# Substitutions in an antibody Fv against a GIY-YIG nuclease family protein

The starting design was a 223-residue antibody Fv with a heavy chain (HC) and a light chain (LC). How it sat on its target, a GIY-YIG nuclease family protein from Betaproteobacteria, could not be modelled with confidence. All structures and changes in binding described here are computed predictions, and none was measured.

Target sequence, possibly a single domain: MDTGSYYVFGLGSGADDLHYIGWTEKSPGREPQQIYSDLAGSGRDDVARWVTQALDSGAIDIFEIETARSAEDARECAQFWGEYYRWLGLEVKAVLC

Starting design: VH: QVQLQESGPGLVKPSETLSLTCTVSGFTSDKVLDHWVRQAPGKGLEWLGVINVDGQTSYNTPFTSRLTISVDTSKNQFSLKLSSVTAADTAVYYCAREETHGDVHWGQGTLVTVSS VL: EIVLTQSPDFQSVTPKEKVTITCRASQSVHGGLHWYQQKPDQSPKLLIKHATTLASGIPSRFSGSGSGTDFTLTINSLEAEDAATYYCQQIKSFPRTFGQGTKLEIK

In silico complex, binder last:
């Protein structure tokens, strides 16, 4: 049974503040709150703390960058997009979910 | 709404410099890539180059010796200068702004004719 | 430089039919590919960003698929207003490059 797509996402606090690039099996457009919950409960303390603070402030935004065919492809795509956004001048990290 | 508008002379003599300015109005991100693209009559789209907010540029290979792109963030404008033009540079010139979420906004385009 | 090759160059299509246009990259661009529509005497209009994401305001009959080197733009039920030239563009590396274009006409 195919469980769905792999979504590569950008996560930040607004249009000019993109903090993390990651991937998930949940749709950023349909299930943003579940993704925030997953990240807040993750084993990555830095990510969890940032998401928790961003949720408390209400300054949190997630958007889909692309879909990928597998978790491995999603990871490679996330790394590419991290490099892309750094060229734009954003300080971003690639985040594996 | 983000709007882009190209401005500059529509007629340029051979061997002179083609100069265009793109003025951006409306709200946009502070982190953008600003592009110039052209299209010769009856032909496809040709990417010319890009500039980011820090003034870093990248130019398409055939244009590296003739093309200068610059930005004036205080006026929300970016510009193109193409030196030593020939009839082959006759085209519709478009400016475009690429935003963080992948959206790209285009100007209406301006025809520049290189002719004596 | 990454070369993008579109297929077909030209297609004449009956309204309501499904249309498929392909774009093949000379090397992987991951999901760094846009699709544009350009009508005569108009600027390009972004249809699909990042290979698969429908741009704001674009009808749902348009969709994009693919990753890496092989990409497809699909129009599920062609409307008369979709007569245009379609371009893919890779955004992975500079210089950015466009495909040569695919012209769609209505029968």
């Amino acid at each position: 049974m195919d469980t769905g797509s792999y979504y590569v996402f950008g996560l930040g606090s607004g249009a000019d503040d993109l903090h993390y690039i990651g991937w998930t099996e949940k749709s950023p457009g349909r299930e943003p709150q579940q993704i925030y919950s997953d990240l807040a409960g993750s084993g990555r303390d830095d990510v969890a703390r940032w998401v928790t603070q961003a949720l408390d402030s209400g300054a949190i935004d997630i958007f889909e960058i692309e879909t990928a065919r597998s978790a491995e492809d999603a990871r490679e795509c996330a790394q590419f997009w991290g490099e892309y956004y750094r060229w734009l001048g954003l300080e971003v990290k690639a985040v594996l979910c | 709404q983000v709007q882009l508008q190209e401005s500059g002379p529509g007629l340029v003599k051979p061997s002179e410099t083609l100069s265009l300015t793109c003025t951006v109005s409306g709200f946009t991100s502070d982190k953008v890539l600003d592009h110039w693209v052209r299209q010769a009559p009856g032909k496809g789209l040709e990417w010319l180059g890009v500039i980011n907010v820090d003034g870093q540029t990248s130019y398409n290979t055939p244009f590296t010796s003739r093309l200068t792109i610059s930005v004036d963030t205080s006026k929300n404008q970016f510009s193109l200068k193409l030196s030593s033009v020939t009839a082959a540079d006759t085209a519709v010139y478009y400016c475009a702004r690429e935003e963080t979420h992948g959206d790209v906004h285009w100007g209406q385009g301006t025809l520049v004719t290189v002719s004596s | 430089e990454i070369v993008l090759t579109q297929s077909p160059d030209f297609q004449s299509v009956t309204p309501k039919e499904k249309v498929t246009i392909t774009c093949r990259a000379s090397q992987s661009v991951h999901g760094g590919l846009h699709w544009y529509q350009q009508k005569p005497d108009q600027s390009p209009k972004l249809l699909i960003k990042h290979a698969t994401t429908l741009a704001s305001g674009i009808p749902s009959r348009f969709s994009g698929s693919g990753s890496g080197t092989d990409f497809t733009l699909t129009i599920n039920s062609l409307e008369a207003e979709d007569a245009a030239t379609y371009y893919c563009q890779q955004i992975k590396s500079f210089p950015r490059t466009f495909g040569q274009g695919t012209k769609l006409e209505i029968k």

Residues are numbered sequentially along each chain, without an antibody numbering scheme.

## LC I91H

LC I91H, in CDR-L3, was predicted to be neutral. A branched hydrocarbon side chain became a polar ring, but neither version settled reliably on the target, so there were no contacts to compare. The starting design was kept.

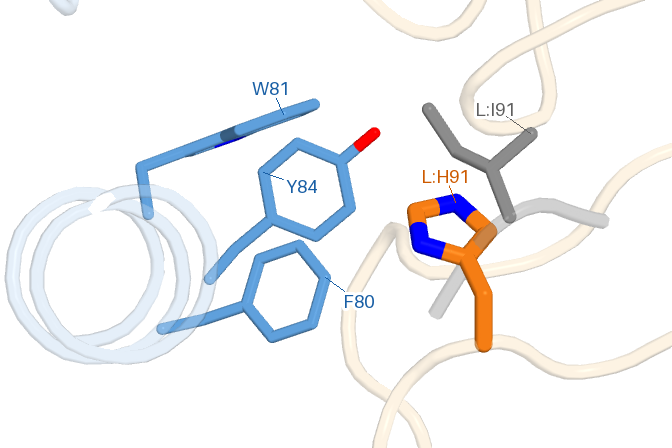
LC I91H is shown with target F80, W81 and Y84, with the old side chain gray, the new one orange and target residues blue. The close-ups each come from a single predicted structure, whose polar contacts are dashed; a bond that most other predictions lack is treated as absent in the text.

## HC T100I

HC T100I, in CDR-H3, was predicted to be beneficial. The Fv now took up a defined position, with HC I100 resting against target D16, Y85 and L90 and its backbone hydrogen bonded to Y85. Isoleucine keeps threonine's branching but replaces the hydroxyl with an ethyl group, which probably suited the tyrosine and leucine. This mutant became the best design so far.

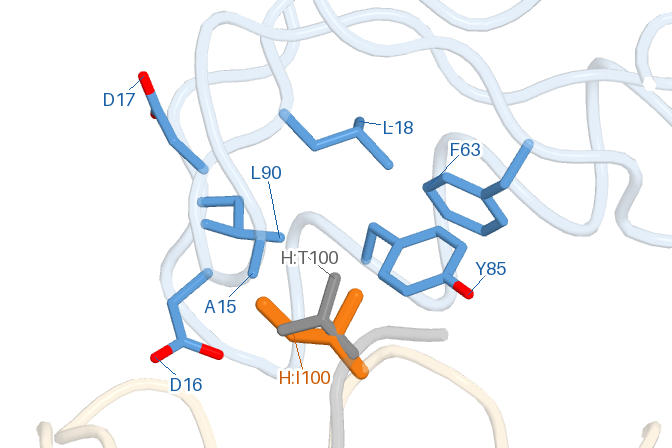
HC T100I is shown among target residues including D16, Y85 and L90.

## LC K92L

With LC K92L, in CDR-L3, predicted binding was unchanged. Lysine and leucine both lay against target F80, suggesting that the lysine's hydrocarbon stem already offered the ring enough surface. The substitution was not kept.

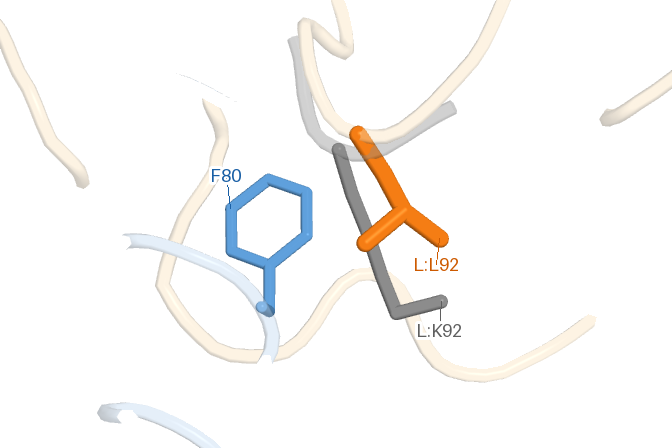
LC K92L is shown beside target F80.

## HC E98V + LC H50M

HC E98V + LC H50M was predicted to be deleterious. HC E98, in CDR-H3, had leaned on target Y84 and hydrogen bonded to it. LC H50, in CDR-L2, had contacted target W81 and hydrogen bonded to the backbone of target I65.

The mutant could no longer be placed reliably and was dropped. Trading hydrogen-bonding side chains for nonpolar ones was a plausible cause, although the share of each substitution was unknown.

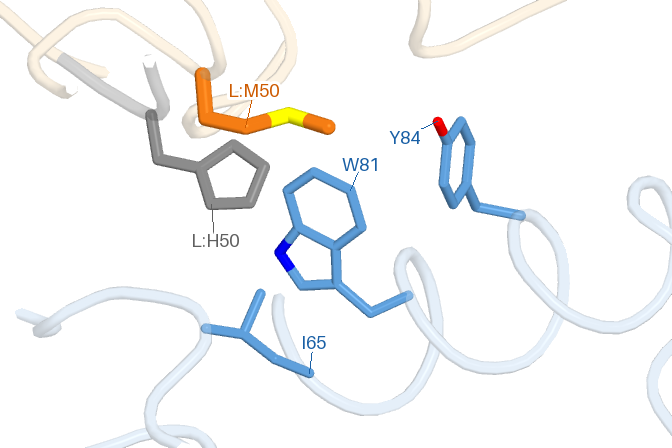
LC H50M is shown with target I65, W81 and Y84.

## HC S58F

HC S58F, in CDR-H2, was expected neither to help nor to hurt. The serine had only grazed target W87, and the larger phenylalanine found no lasting partner. Elsewhere, LC T53 gained a hydrogen bond to the backbone of target I65, while HC N52 and HC Q56 stopped packing against target W87 and LC G31 lost its backbone hydrogen bond to target E66. These changes may have offset one another, and serine stayed.

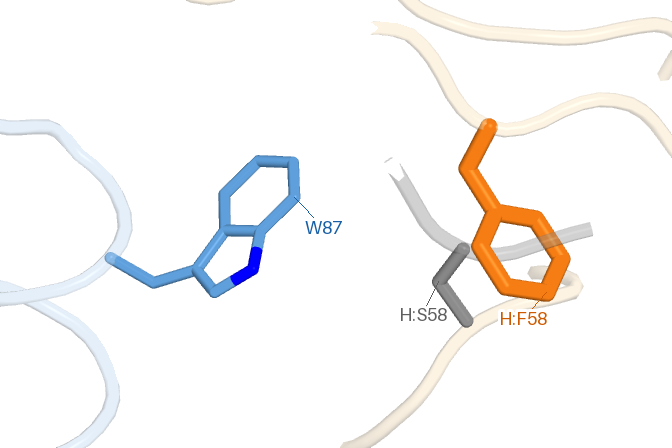
HC S58F is shown with target W87.

## HC K31T

HC K31T, in CDR-H1, was predicted to be tolerated, with no gain. The lysine had lain along target G89 and L90 and hydrogen bonded to the G89 backbone, whereas the shorter threonine touched target L88 and L90 without that bond. A new backbone hydrogen bond from HC D30 to target D16 may have compensated, though HC Q56 also left target W87. Lysine was retained.

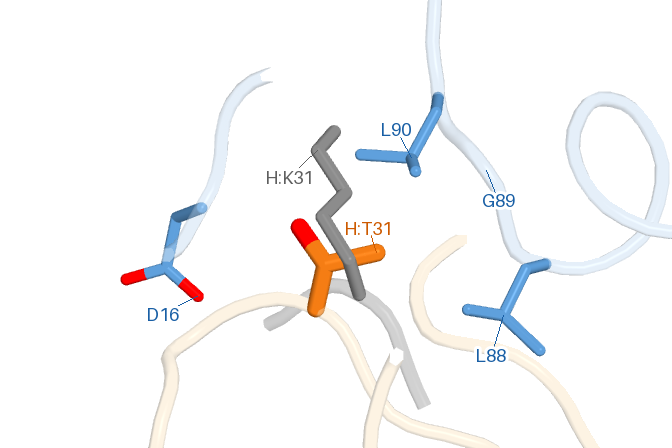
HC K31T is shown with target D16, L88, G89 and L90.

## LC F94I

LC F94I, in CDR-L3, left predicted binding about the same. The phenylalanine had met target W87, but isoleucine made no consistent contact, and HC Q56 also lost touch with W87. LC R96 gained a hydrogen bond to target Y84, perhaps making up for the lost packing. The mutant was set aside.

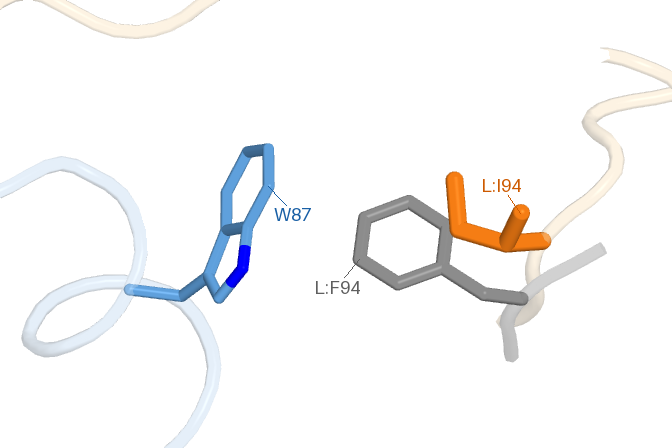
LC F94I is shown with target W87.

## HC N52M

Predicted binding was greatly improved by HC N52M, in CDR-H2. The asparagine had touched target W87 and hydrogen bonded to its backbone, while methionine kept only the packing. LC H30 gained contact with target E76, and HC Q56 lost its contact with target W87.

A flexible, sulfur-containing side chain can fit well against a tryptophan ring, but these contacts did not account for so large a gain. The mutant, carrying HC N52M + HC T100I, became the best design so far.

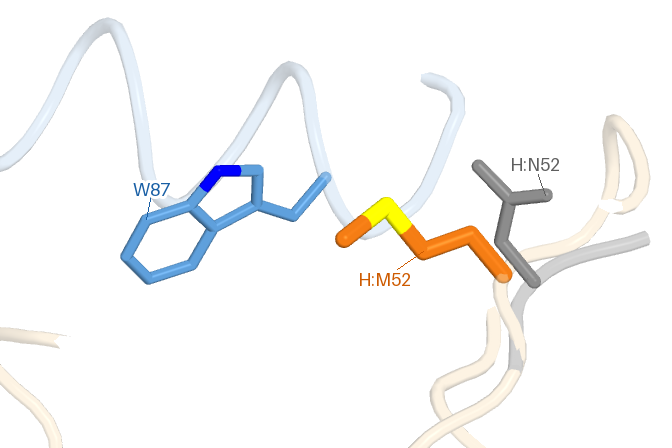
HC N52M is shown beside target W87, with the old binder laid onto the new pose.

## LC G32E

LC G32E, in CDR-L1, was predicted to be severely damaging. The glycine had sat just within reach of target F80 and W81, and with glutamate there the Fv had no dependable position. A bulky, charged side chain probably found neither room nor a polar partner beside those rings, or it may have disturbed the loop's shape. Glycine stayed.

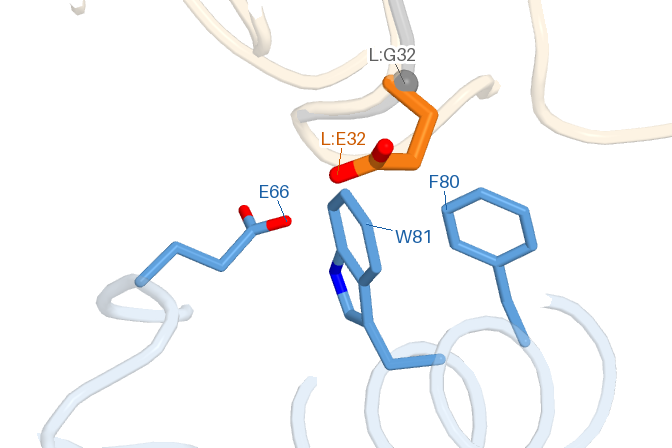
LC G32E is shown with target E66, F80 and W81, with the mutant laid onto the earlier design's pose.

## HC V53K + HC G102T

HC V53K + HC G102T sharply reduced predicted binding. In CDR-H2, HC V53 had brushed target L88 and G89, and the lysine brushed only G89. In CDR-H3, HC G102 had been at the edge of target Y84, whereas the threonine met target A15.

The Fv shifted, gaining a hydrogen bond from HC S29 to target D16 and packing from HC I100 and HC H101 to target Y85 and L18, respectively. In exchange, HC K31 left target G89, HC L33 left target W87, and the backbone hydrogen bond between HC V32 and target L88 broke. Loosening CDR-H1 from this stretch probably outweighed the new contacts, though neither substitution could be singled out. Both were discarded.

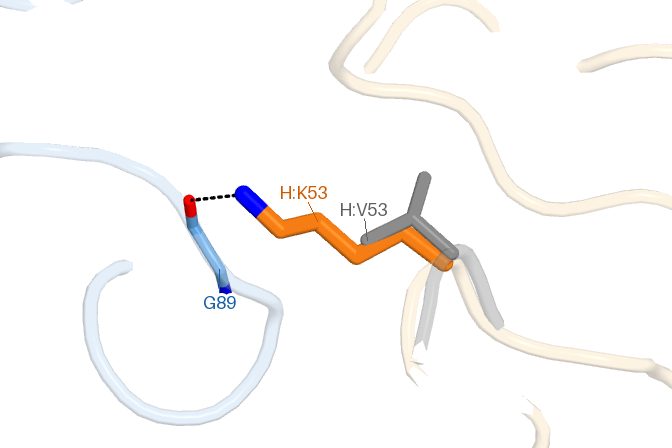
HC V53K is shown with target G89, with the old binder laid onto the new pose.

## HC V32Y + HC E99D

HC V32Y + HC E99D was predicted to be advantageous. In CDR-H1, the tyrosine kept valine's backbone-to-backbone hydrogen bond with target L88. In CDR-H3, the shorter aspartate kept glutamate's charge and its faint contact with target Y84 and L88. The contacts therefore did not explain the gain or show which substitution supplied it. Both were carried into the new best design so far.

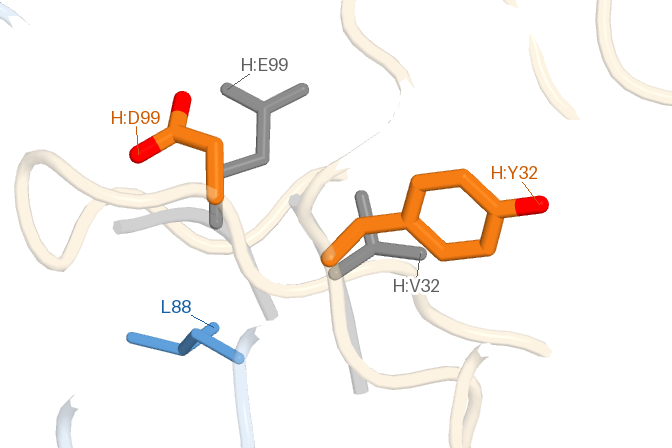
HC V32Y + HC E99D is shown with target L88.

## LC H30Y + LC G31K

LC H30Y + LC G31K, both in CDR-L1, was expected to hurt. The tyrosine covered target E76, C77 and F80 as histidine had. The lysine formed a salt bridge with target E66 in place of glycine's backbone hydrogen bond, and LC I91 gained contact with target F80.

These apparently favorable contacts did not explain the decline. One possibility was that the loop depended on glycine's backbone freedom, and that a salt bridge could not repay its loss. The pair was dropped.

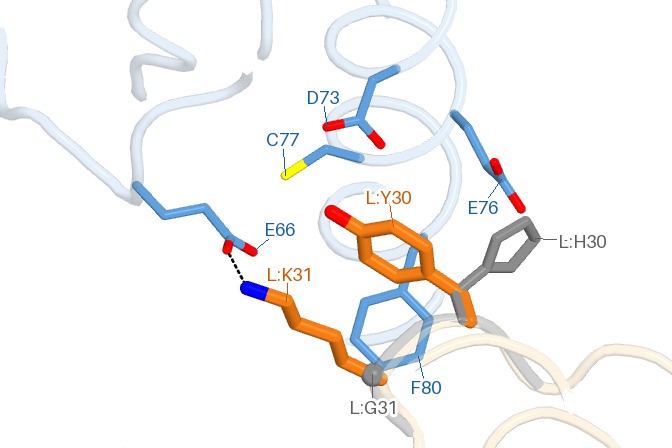
LC H30Y + LC G31K is shown with target E66, D73, E76, C77 and F80, with the old binder laid onto the new pose.

## LC H30Y + LC R96W

LC H30Y + LC R96W was predicted to be neutral. The tyrosine preserved the contacts with target E76, C77 and F80 and added a hydrogen bond to E76. In CDR-L3, LC R96 had scarcely reached target Y84 and W87, while the tryptophan settled against W87.

The extra contacts brought no net benefit, and neither substitution was kept. The result pointed toward LC G31K as the liability in the previous mutant, although LC H30Y was not tested alone.

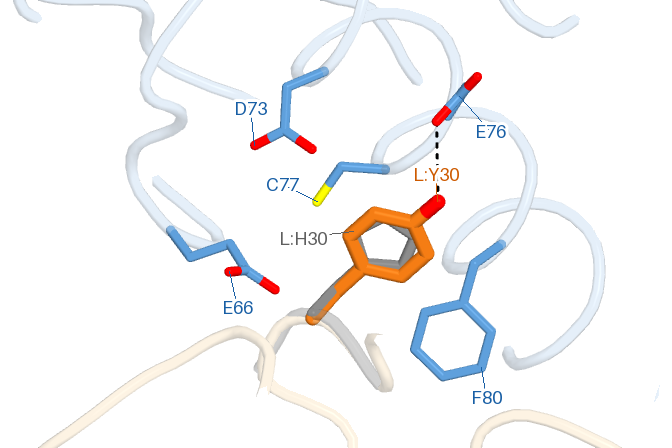
LC H30Y is shown with target E66, D73, E76, C77 and F80.

## HC M52N

The reversion HC M52N left predicted binding essentially unchanged. Asparagine lay against target W87 as methionine had, and HC Q56 regained its contact with that ring. The large earlier advantage of methionine thus seemed to depend on the surrounding sequence, which now included HC V32Y + HC E99D. Methionine was retained.

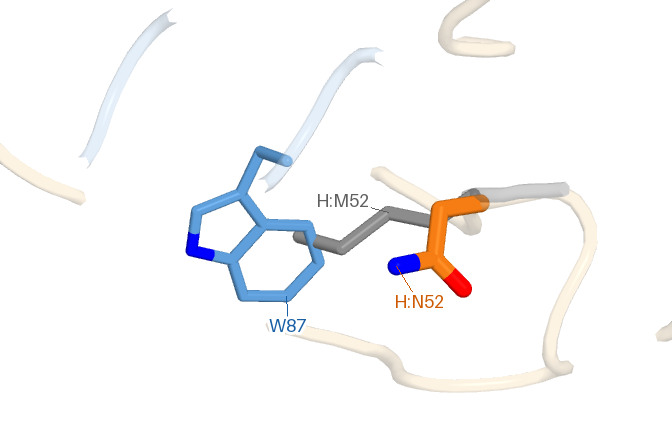
HC M52N is shown beside target W87.

## HC Y32S

HC Y32S, in CDR-H1, was predicted to be tolerated, without improvement. Serine made the same backbone hydrogen bond with target L88 as tyrosine and valine had, so the aromatic ring appeared dispensable. This hinted that the earlier paired gain came from HC E99D or from removing valine, without settling which. Tyrosine stayed.

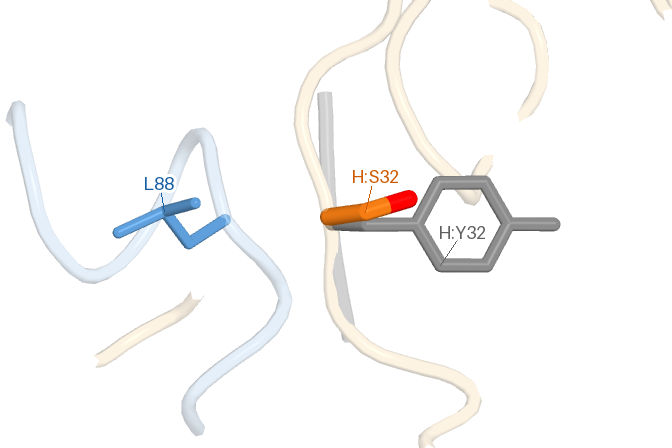
HC Y32S is shown with target L88.

## HC V32Y + HC N52M + HC E99D + HC T100I

The best design overall carried these four substitutions and the original LC. Its predicted binding was greatly improved over the start, and its interface was modelled with confidence.

Final design: VH: QVQLQESGPGLVKPSETLSLTCTVSGFTSDKYLDHWVRQAPGKGLEWLGVIMVDGQTSYNTPFTSRLTISVDTSKNQFSLKLSSVTAADTAVYYCAREDIHGDVHWGQGTLVTVSS VL: EIVLTQSPDFQSVTPKEKVTITCRASQSVHGGLHWYQQKPDQSPKLLIKHATTLASGIPSRFSGSGSGTDFTLTINSLEAEDAATYYCQQIKSFPRTFGQGTKLEIK

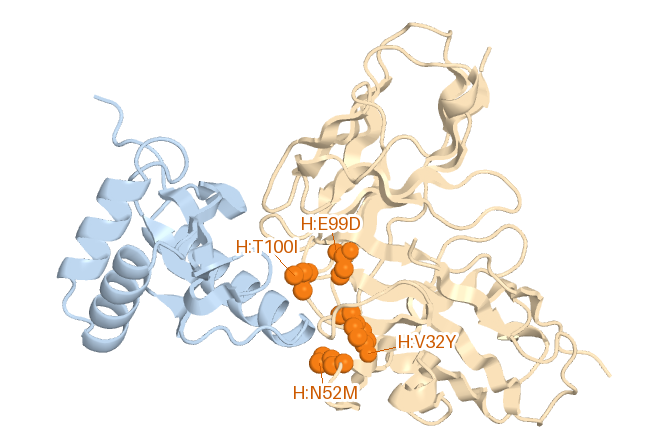
The final complex is shown with the target pale blue, the binder pale orange and the side chains that differ from the start as orange spheres.

## What this target wants from a binder

The predictions favored a binder that covered the target's helical aromatic residues F80, W81, Y84 and W87 and continued over L88 to the loop at G89 and L90. The clearest side-chain preference was for nonpolar isoleucine over threonine at HC 100, against target D16 and L90.

Around target W81 and Y84, the predictions favored side chains able to both pack and hydrogen bond. HC E98 and LC H50 each bonded to target Y84 in the final model, with LC I91 packed alongside. Target W87 was covered by HC L33, HC M52 and LC F94, although methionine's advantage depended on context and isoleucine was tolerated at LC 94. Target F80 accepted lysine or leucine at LC 92, along with the ring of LC H30.

Other contacts relied on the backbone. HC 32 bonded to target L88 with any of three side chains, and LC G31 bonded to target E66. The predictions favored keeping glycine at LC 32 and, less certainly, at LC 31. They argued against making HC 98 and LC 50 nonpolar together, and against the paired enlargement of HC 53 and HC 102, which drew CDR-H1 away from target W87, L88 and G89.